Designing a nanobody against a Sphingobacteriaceae helix-turn-helix protein

A tyrosine on a helix rich in arginine and lysine is the landmark of this binding site. It belongs to the target, a helix-turn-helix protein from Sphingobacteriaceae, whose sequence here may be a single domain. The binder is a nanobody, numbered sequentially along its chain.

Target sequence: MNETYRKEMQRIALRIRKVREYKNFSQEYLATKIGISQNAYSKIELGYSKITLDRLFHIAKLLDVDTYELLASKRH

Starting nanobody: QVQLVESGGGLVQAEGSLRLSCLVSGDVDDLFLMGWYRQAPGKQREFVARIFSGGSTNYADSVRGRFTISKDNSKKTLYLQMGSLQPEDTAVYYCRLEDYPDYWGQGTQVTVSS

Backbone model:
């Protein structure tokens, strides 16, 4: 029941979606590369399913971005 | 609680330049994806430029080469340098912080006379 945790997971999911869209990758392409269905991938980007750390690193590599861009920036 | 305030608009002659600023205030962690949009009278709001936290930028074809988006994370400020302005650039320009949640500014009027 931690709303802060839920909101942070939704922020990560949104950032994944924005980077994917900016780089013109389809959801189907990324889903295929990480070995899950497009529907399962879509739920990751909607924040409906949790993302494992290894999967986050894999997505960041596929999108060719620093993992820190997806997690959150410095809080200064 | 998060507020975006645009400034720098005004009246300018064709071929002139303006620099728009957008100050982000409130409880926000970073400036993940920021952008400028514009809306001319009687038209739908359209994308102008965006910048990601890593520095990557996109521009609408209509402004490519004439406008430059940039940001200063320490000042929580987004900029749009507009050059070679034409009457068709006349619009209200809006700042957007695209993250979760999504935030918009109130807009600043840019008017380019012939």
């Amino acid at each position: 029941m931690n709303e802060t945790y839920r909101k942070e997971m939704q922020r990560i999911a949104l950032r994944i979606r924005k980077v994917r869209e900016y780089k013109n990758f389809s959801q189907e392409y990324l889903a295929t590369k990480i070995g899950i269905s497009q529907n399962a991938y879509s739920k990751i980007e909607l924040g409906y399913s949790k993302i494992t750390l290894d999967r986050l690193f894999h997505i960041a590599k596929l999108l060719d971005v620093d993992t820190y861009e997806l997690l959150a920036s410095k809080r200064h | 609680q998060v507020q975006l305030v645009e400034s720098g608009g005004g009246l300018v002659q064709a071929e002139g330049s303006l620099r728009l600023s957008c100050l982000v205030s409130g409880d926000v962690d970073d400036l993940f994806l920021m952008g400028w949009y514009r809306q001319a009278p009687g038209k739908q709001r359209e994308f102008v430029a965006r910048i990601f936290s890593g520095g990557s930028t996109n521009y609408a074809d209509s402004v490519r080469g004439r406008f430059t988006i940039s940001k200063d994370n320490s000042k929580k400020t987004l900029y749009l340098q507009m050059g070679s302005l034409q009457p068709e650039d006349t619009a209200v320009y809006y700042c957007r912080l695209e993250d979760y949640p999504d935030y918009w500014g109130q807009g600043t009027q840019v008017t380019v006379s012939s």

That tyrosine is target Y22, and binder F52 in CDR2 rests against it and target V19. Along the same helix, binder E98 forms a salt bridge with target K18, while binder D30 and D99 pair with target R11 and R15. Each design is made from, and compared with, the best so far, called the template. All structures and changes in binding come from computation, not from laboratory measurement.

1. D29W and F32D, both in CDR1, are predicted to be strongly deleterious. In the template, binder D29 forms a salt bridge with target R75, and binder F32 lies against target R15. The variant cannot be placed reliably, so its contacts are unknown. Losing either the charge pair or the aromatic surface could be responsible.

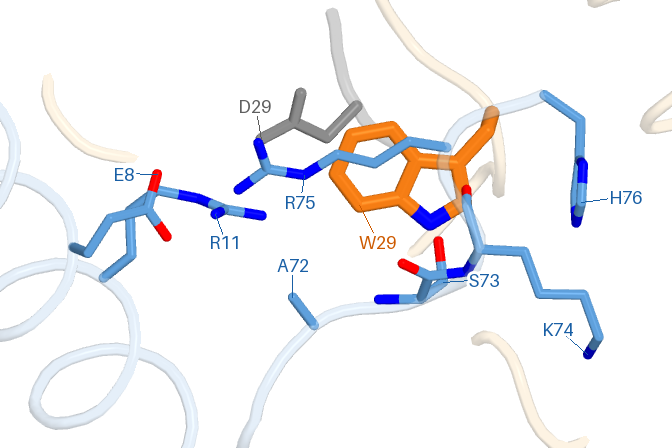
D29W is overlaid on the template's pose near target R11 and R75, with the old side chain gray, the new one orange and target residues blue. In every panel, a dashed line is a polar contact in that particular model; some don't hold up in repeat predictions, and the text doesn't count them.

2. With D29N and L33P in CDR1, predicted binding is much weaker. Asparagine lacks the charge that binder D29 offers target R75. Binder L33 only grazes target K18, but proline restricts the backbone and might distort the end of the loop. No dependable model of the complex emerges to test either idea.

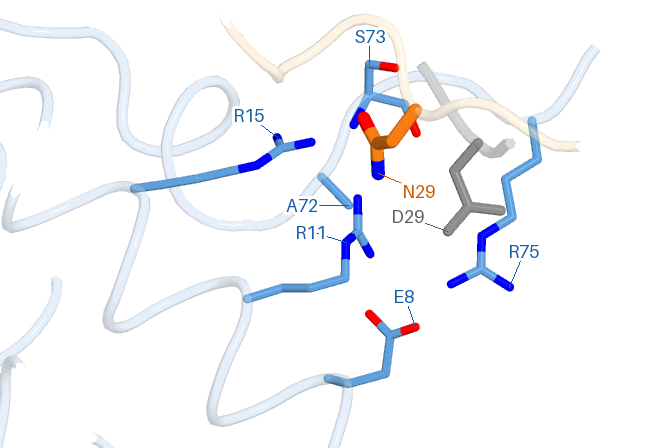
D29N is laid onto the template's pose, with target R11, R15 and R75 drawn.

3. S56P in CDR2 and E98R in CDR3 come out far behind in the prediction. Binder S56 has no consistent partner, whereas binder E98 pairs with target K18. Arginine would bring positive charge toward that lysine, a plausible cause, although the new binding geometry is uncertain and the proline may contribute.

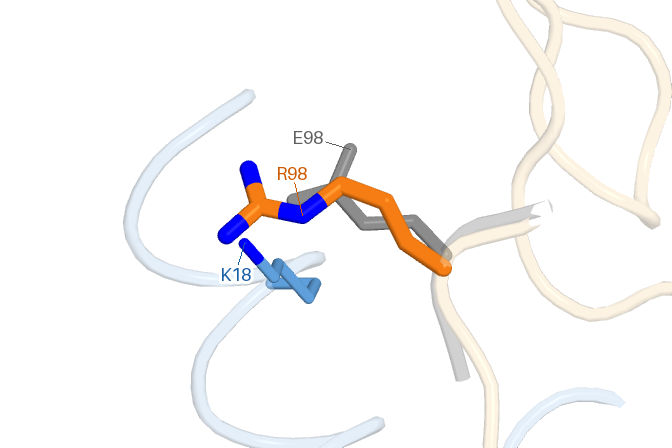
E98R appears beside target K18, superimposed on the template's pose.

4. D30T, alone in CDR1, is predicted to be neutral, and the template stays. Aspartate's salt bridges to target R11 and R15 give way to a threonine that hydrogen bonds to target E69 and touches E69 and A72. The nanobody shifts, bringing its F32 to target L70, its F52 to target K23 and its S53 to the backbone of target D66. These gains may offset the lost charge pairs.

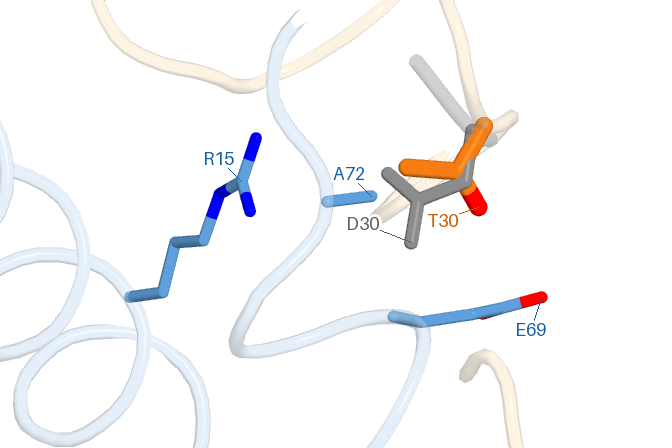
D30T is shown with target R15, E69 and A72, the old binder laid onto the new pose.

5. The modelled interaction gets weaker with S56T in CDR2 and D99E in CDR3. Binder D99 pairs with target R11 and R15, and glutamate keeps the charge while reaching farther. The extra length may spoil that geometry, but the variant has no trustworthy placement, and an effect of the branched threonine cannot be excluded.

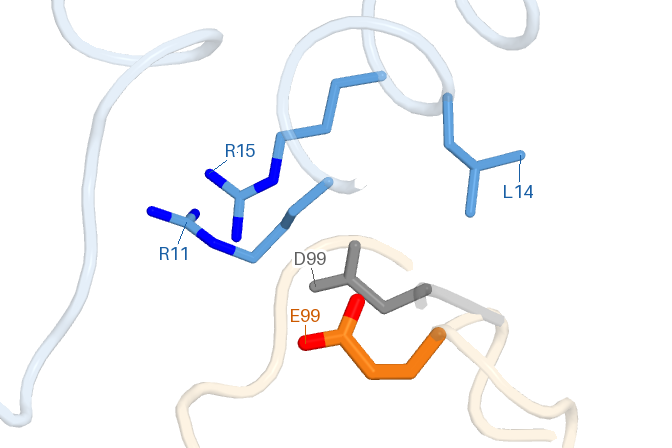
D99E is shown among target R11, L14 and R15.

6. F32D, F52Y and Y100W, spread over all three CDRs, make predicted binding much weaker. In the template, binder F32 meets target R15, binder F52 covers target V19 and Y22, and binder Y100 lies along target Q10, R11 and L14. One ring is removed and the others are enlarged. With the new contacts unresolved, no single mutation can be blamed.

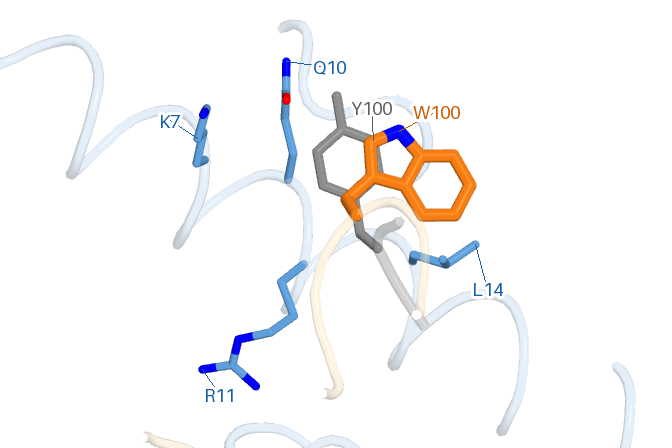
Y100W is drawn with target K7, Q10, R11 and L14.

7. F52L in CDR2 and Y100N in CDR3 come out about level and are not kept. The smaller side chains cover less of the target: leucine retains Y22 but loses V19, and asparagine retains only L14. Compensation may come from a new backbone hydrogen bond between binder S56 and target Y22, and a salt bridge between binder D102 and target K18.

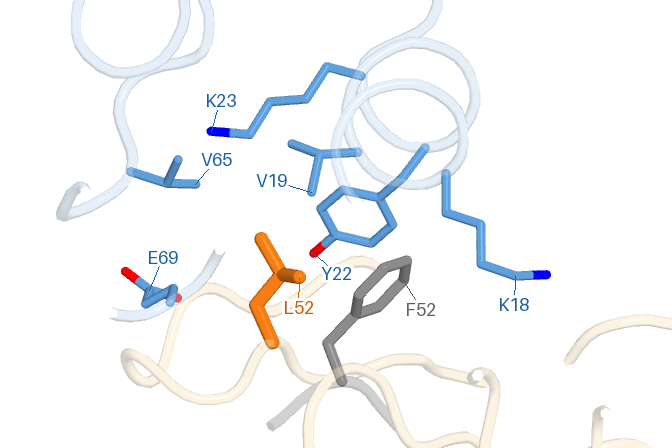
F52L is shown near target K18, V19, Y22 and K23.

8. V28E and D30H in CDR1, with S56L in CDR2, are predicted to be beneficial, and all three enter the template. Position 30 gives up its salt bridges to target R11 and R15. Histidine instead sits against target E69 and A72, hydrogen bonding to the E69 backbone. Binder L56 reaches target Y22 where serine had no regular contact, and binder E28 just brushes target K74. The added packing is a plausible source of the gain, though the contributions cannot be separated.

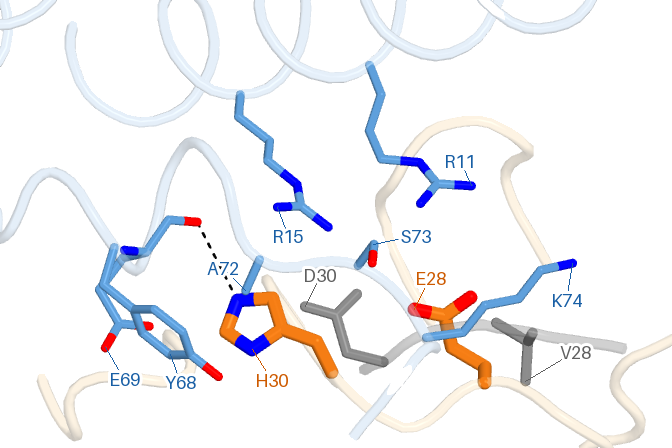
D30H and V28E appear with target R11, R15, E69, A72 and K74.

9. H30Y and F32L in CDR1, with T57K in CDR2, fall far behind in the prediction. Tyrosine may not fit where binder H30 meets the backbone of target E69. Leucine lacks the flat ring that binder F32 now lays against target R15, V19 and E69. Lysine adds positive charge where the backbone of binder T57 bonds to target Y22. Each remains a suspect, since the variant's orientation is uncertain.

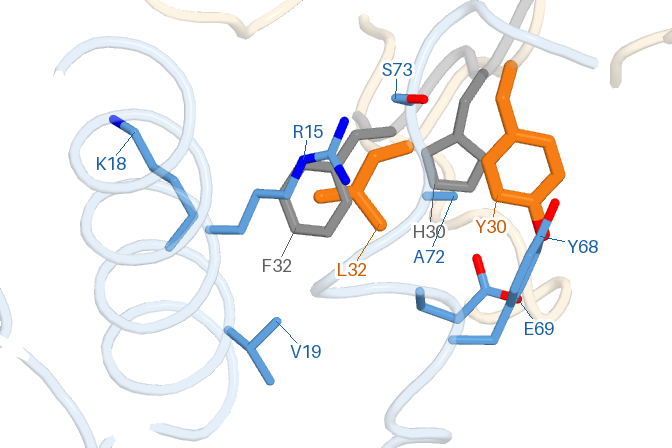
H30Y and F32L are overlaid on the template's pose near target R15, V19, E69 and A72.

10. Predicted binding is weaker with H30V in CDR1 and N58F in CDR2. Valine still touches target A72 but loses histidine's packing and backbone hydrogen bond with target E69. Binder F58 contacts target Y22, as asparagine did, and binder R50 gains a hydrogen bond to that tyrosine. The lost E69 contacts offer the simplest explanation, as valine's side chain cannot hydrogen bond, but N58F may share the cost.

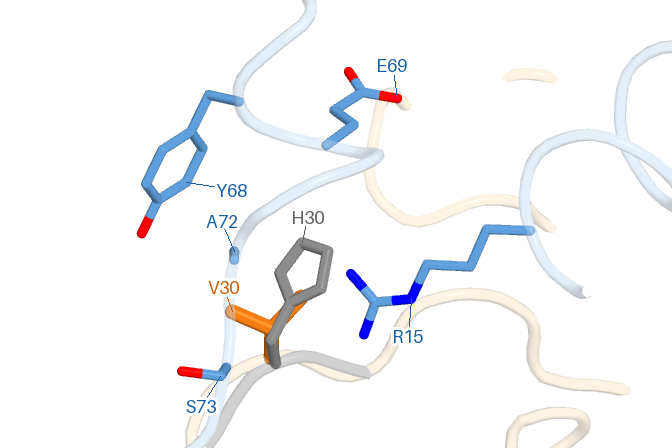
H30V is shown beside target Y68, E69 and A72.

11. F32E in CDR1 and Y100W in CDR3 weaken the modelled interaction sharply. Glutamate puts a charge where binder F32 covers a partly nonpolar patch including target V19. Tryptophan adds bulk where binder Y100 fits against target K7, Q10 and R11. Either could disturb the fit, and the model settles on no reliable arrangement.

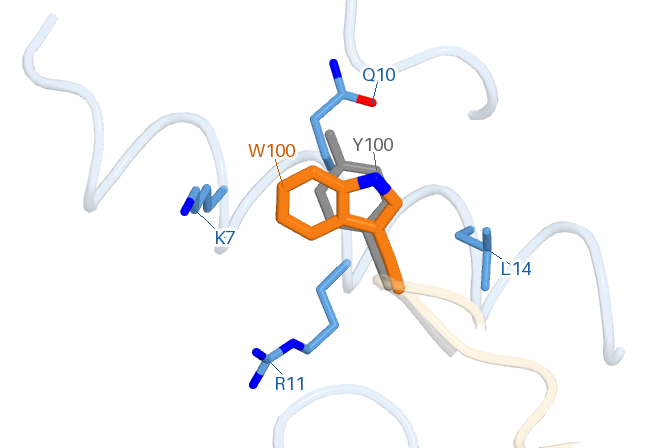
Y100W is superimposed on the template's pose beside target K7, Q10, R11 and L14.

12. H30D, S53F and D99E, one in each CDR, are predicted to be highly deleterious. Binder H30 and S53 both hydrogen bond to target E69. Aspartate could repel that glutamate, and phenylalanine has no hydroxyl to offer it. D99E lengthens the side chain paired with target R15. These readings rest on the template, because the variant's contacts cannot be assigned.

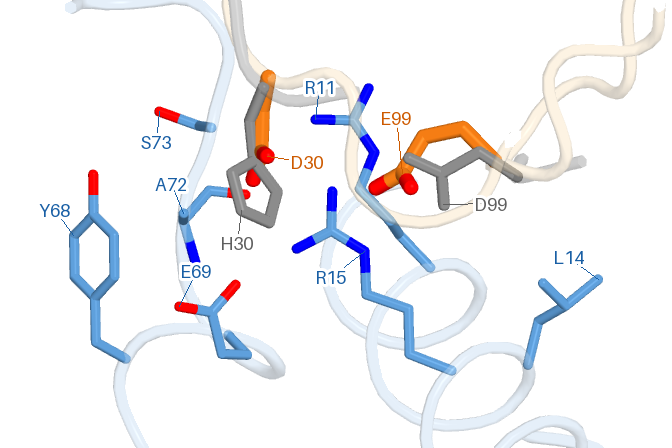
H30D and D99E are laid onto the template's pose with target R11, R15, E69 and A72.

13. L56D in CDR2 and Y100D in CDR3 come out ahead in the prediction and give the new template. Position 56 trades packing on target Y22 for a salt bridge with target K23. Binder D100 touches only target R11, covering less than tyrosine did, and binder D27 loses its salt bridge to target K74. Added negative charge facing a basic helix may outweigh these losses.

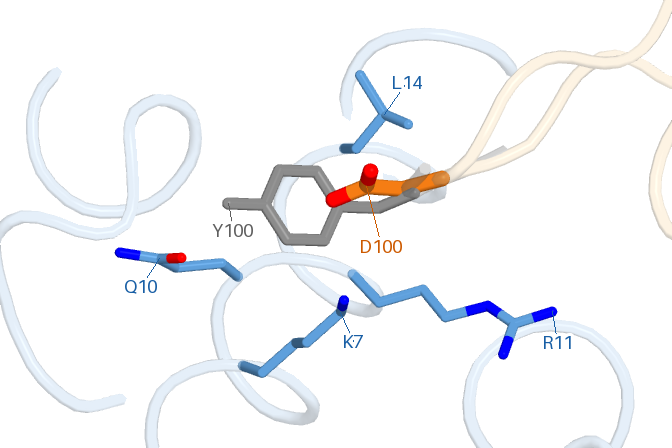
Y100D is shown with target K7, Q10, R11 and L14.

14. D29S and H30D in CDR1 are predicted to be deleterious. Serine loses the salt bridge to target R75. Binder D30 pairs with target R15 and still touches target A72, but histidine's bond to the target E69 backbone is gone. Binder E28 also leaves target K74. New contacts from binder L33 to target K18 and from binder G54 to target E69 apparently do not make up the difference.

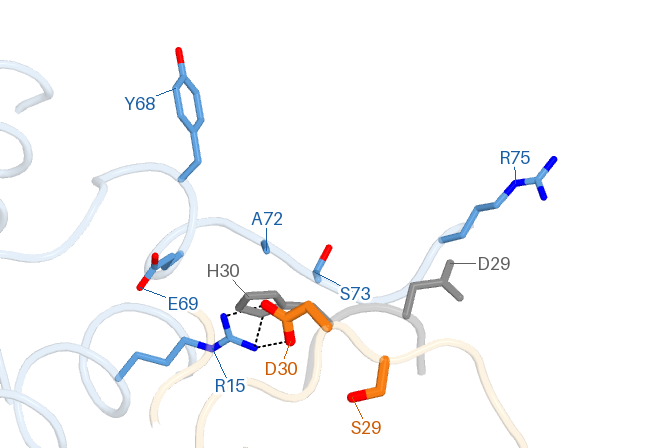
H30D and D29S are drawn with target R15, E69, A72 and R75.

15. With E28V in CDR1 and F52L and G54A in CDR2, the modelled interaction gets much weaker. Valine removes the salt bridge that binder E28 now makes with target R11, leucine loses target V19, and alanine presses against target E69. CDR1 gains contacts with the target's tail, K74 to H76, while binder E98 loses its packing on target K18 and Y22 and its hydrogen bond to Y22. That exchange may be costly. F52L also occurs in the neutral design 7, so it cannot simply take the blame.

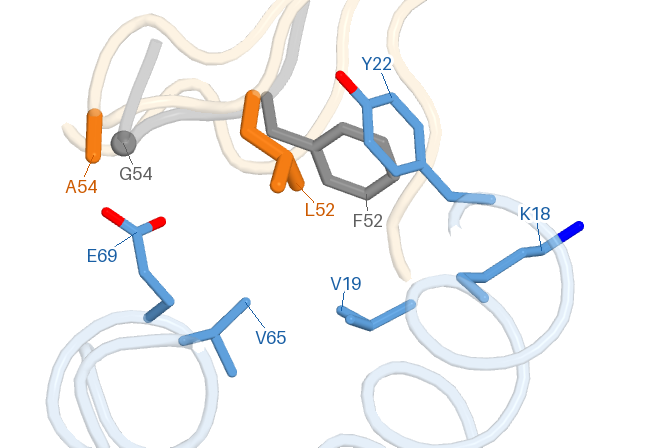
F52L and G54A appear near target V19, Y22 and E69.

16. S53D and N58A in CDR2, with D100N in CDR3, leave predicted binding far weaker. Binder S53 hydrogen bonds to target E69, so aspartate would set like charges together. Binder N58 only skims target Y22, and D100N removes a negative charge beside target R11. Poorer charge matching is a reasonable inference, although the modelled complex is too uncertain to confirm it.

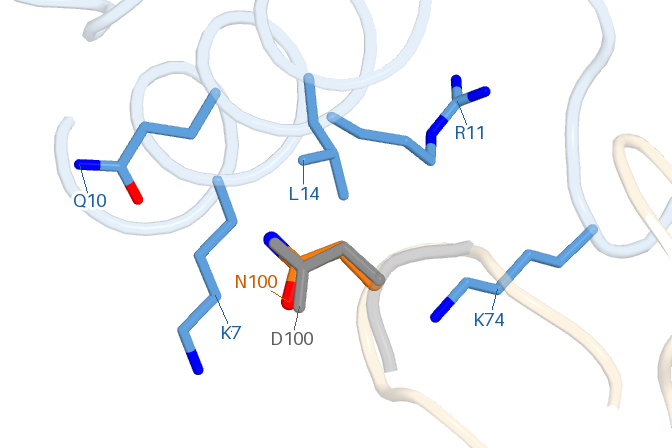
D100N is shown among target K7, Q10, R11 and L14.

17. D56F, alone in CDR2, makes predicted binding much stronger and is carried forward. The salt bridge to target K23 is replaced by a ring lying against the same lysine. Binder F52 gains contact with target K18, and the backbone of binder G54 hydrogen bonds to target E69. Lysine has a long nonpolar stem, and covering it may be worth more than an exposed charge pair that competes with water.

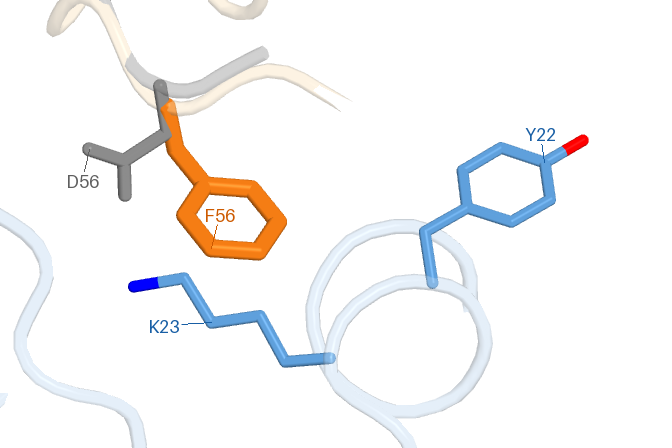
D56F is drawn beside target Y22 and K23.

18. R50Q, alone in CDR2, comes out far behind in the prediction. Arginine rests against target Y22, whereas the shorter glutamine finds no lasting partner. Binder L33 and E98 lose their contacts with Y22 too, suggesting that R50 organizes the binder's surface around the tyrosine. Gains between binder D29 and target R75, and between binder L33 and target K18, do not appear to compensate.

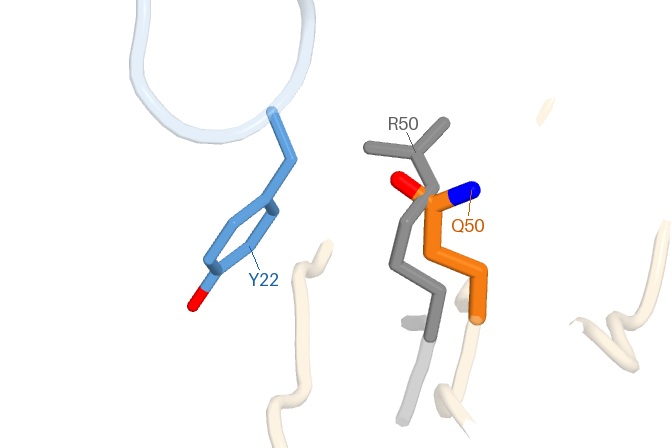
R50Q is shown next to target Y22.

The best overall is design 17, which differs from the start by V28E, D30H, S56F and Y100D. Its predicted binding is much stronger than the starting nanobody's, and its interface is modelled with confidence.

Final nanobody: QVQLVESGGGLVQAEGSLRLSCLVSGDEDHLFLMGWYRQAPGKQREFVARIFSGGFTNYADSVRGRFTISKDNSKKTLYLQMGSLQPEDTAVYYCRLEDDPDYWGQGTQVTVSS

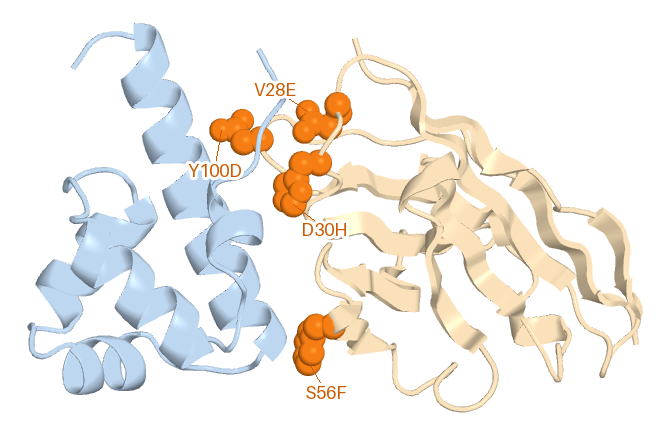
The whole final complex has the target in pale blue, the binder in pale orange and the side chains that differ from the start as orange spheres.

The predictions favor a binder that covers the target helix from R15 to K23 with aromatic rings, here binder F32, F52 and F56, and surrounds target Y22 with binder L33, R50, F52 and E98. Single mutations give the clearest evidence: phenylalanine is far preferable to aspartate at 56, and arginine to glutamine at 50.

Around this core, the modelled interface uses acids against basic residues: binder E98 with target K18, binder D99 with target R15, binder D100 beside target R11, and binder D27 with target K74. Target E69 appears best served by hydrogen bond donors, namely binder H30, S53 and the backbone of G54.

The predictions disfavor designs that remove the binder's ring at 32, replace histidine at 30, put an acid or a large ring at 53, reverse the charge at 98, lengthen the acid at 99, or introduce proline at 33 or 56. These warnings come from combined mutations, so each is less certain than the lessons at positions 50 and 56.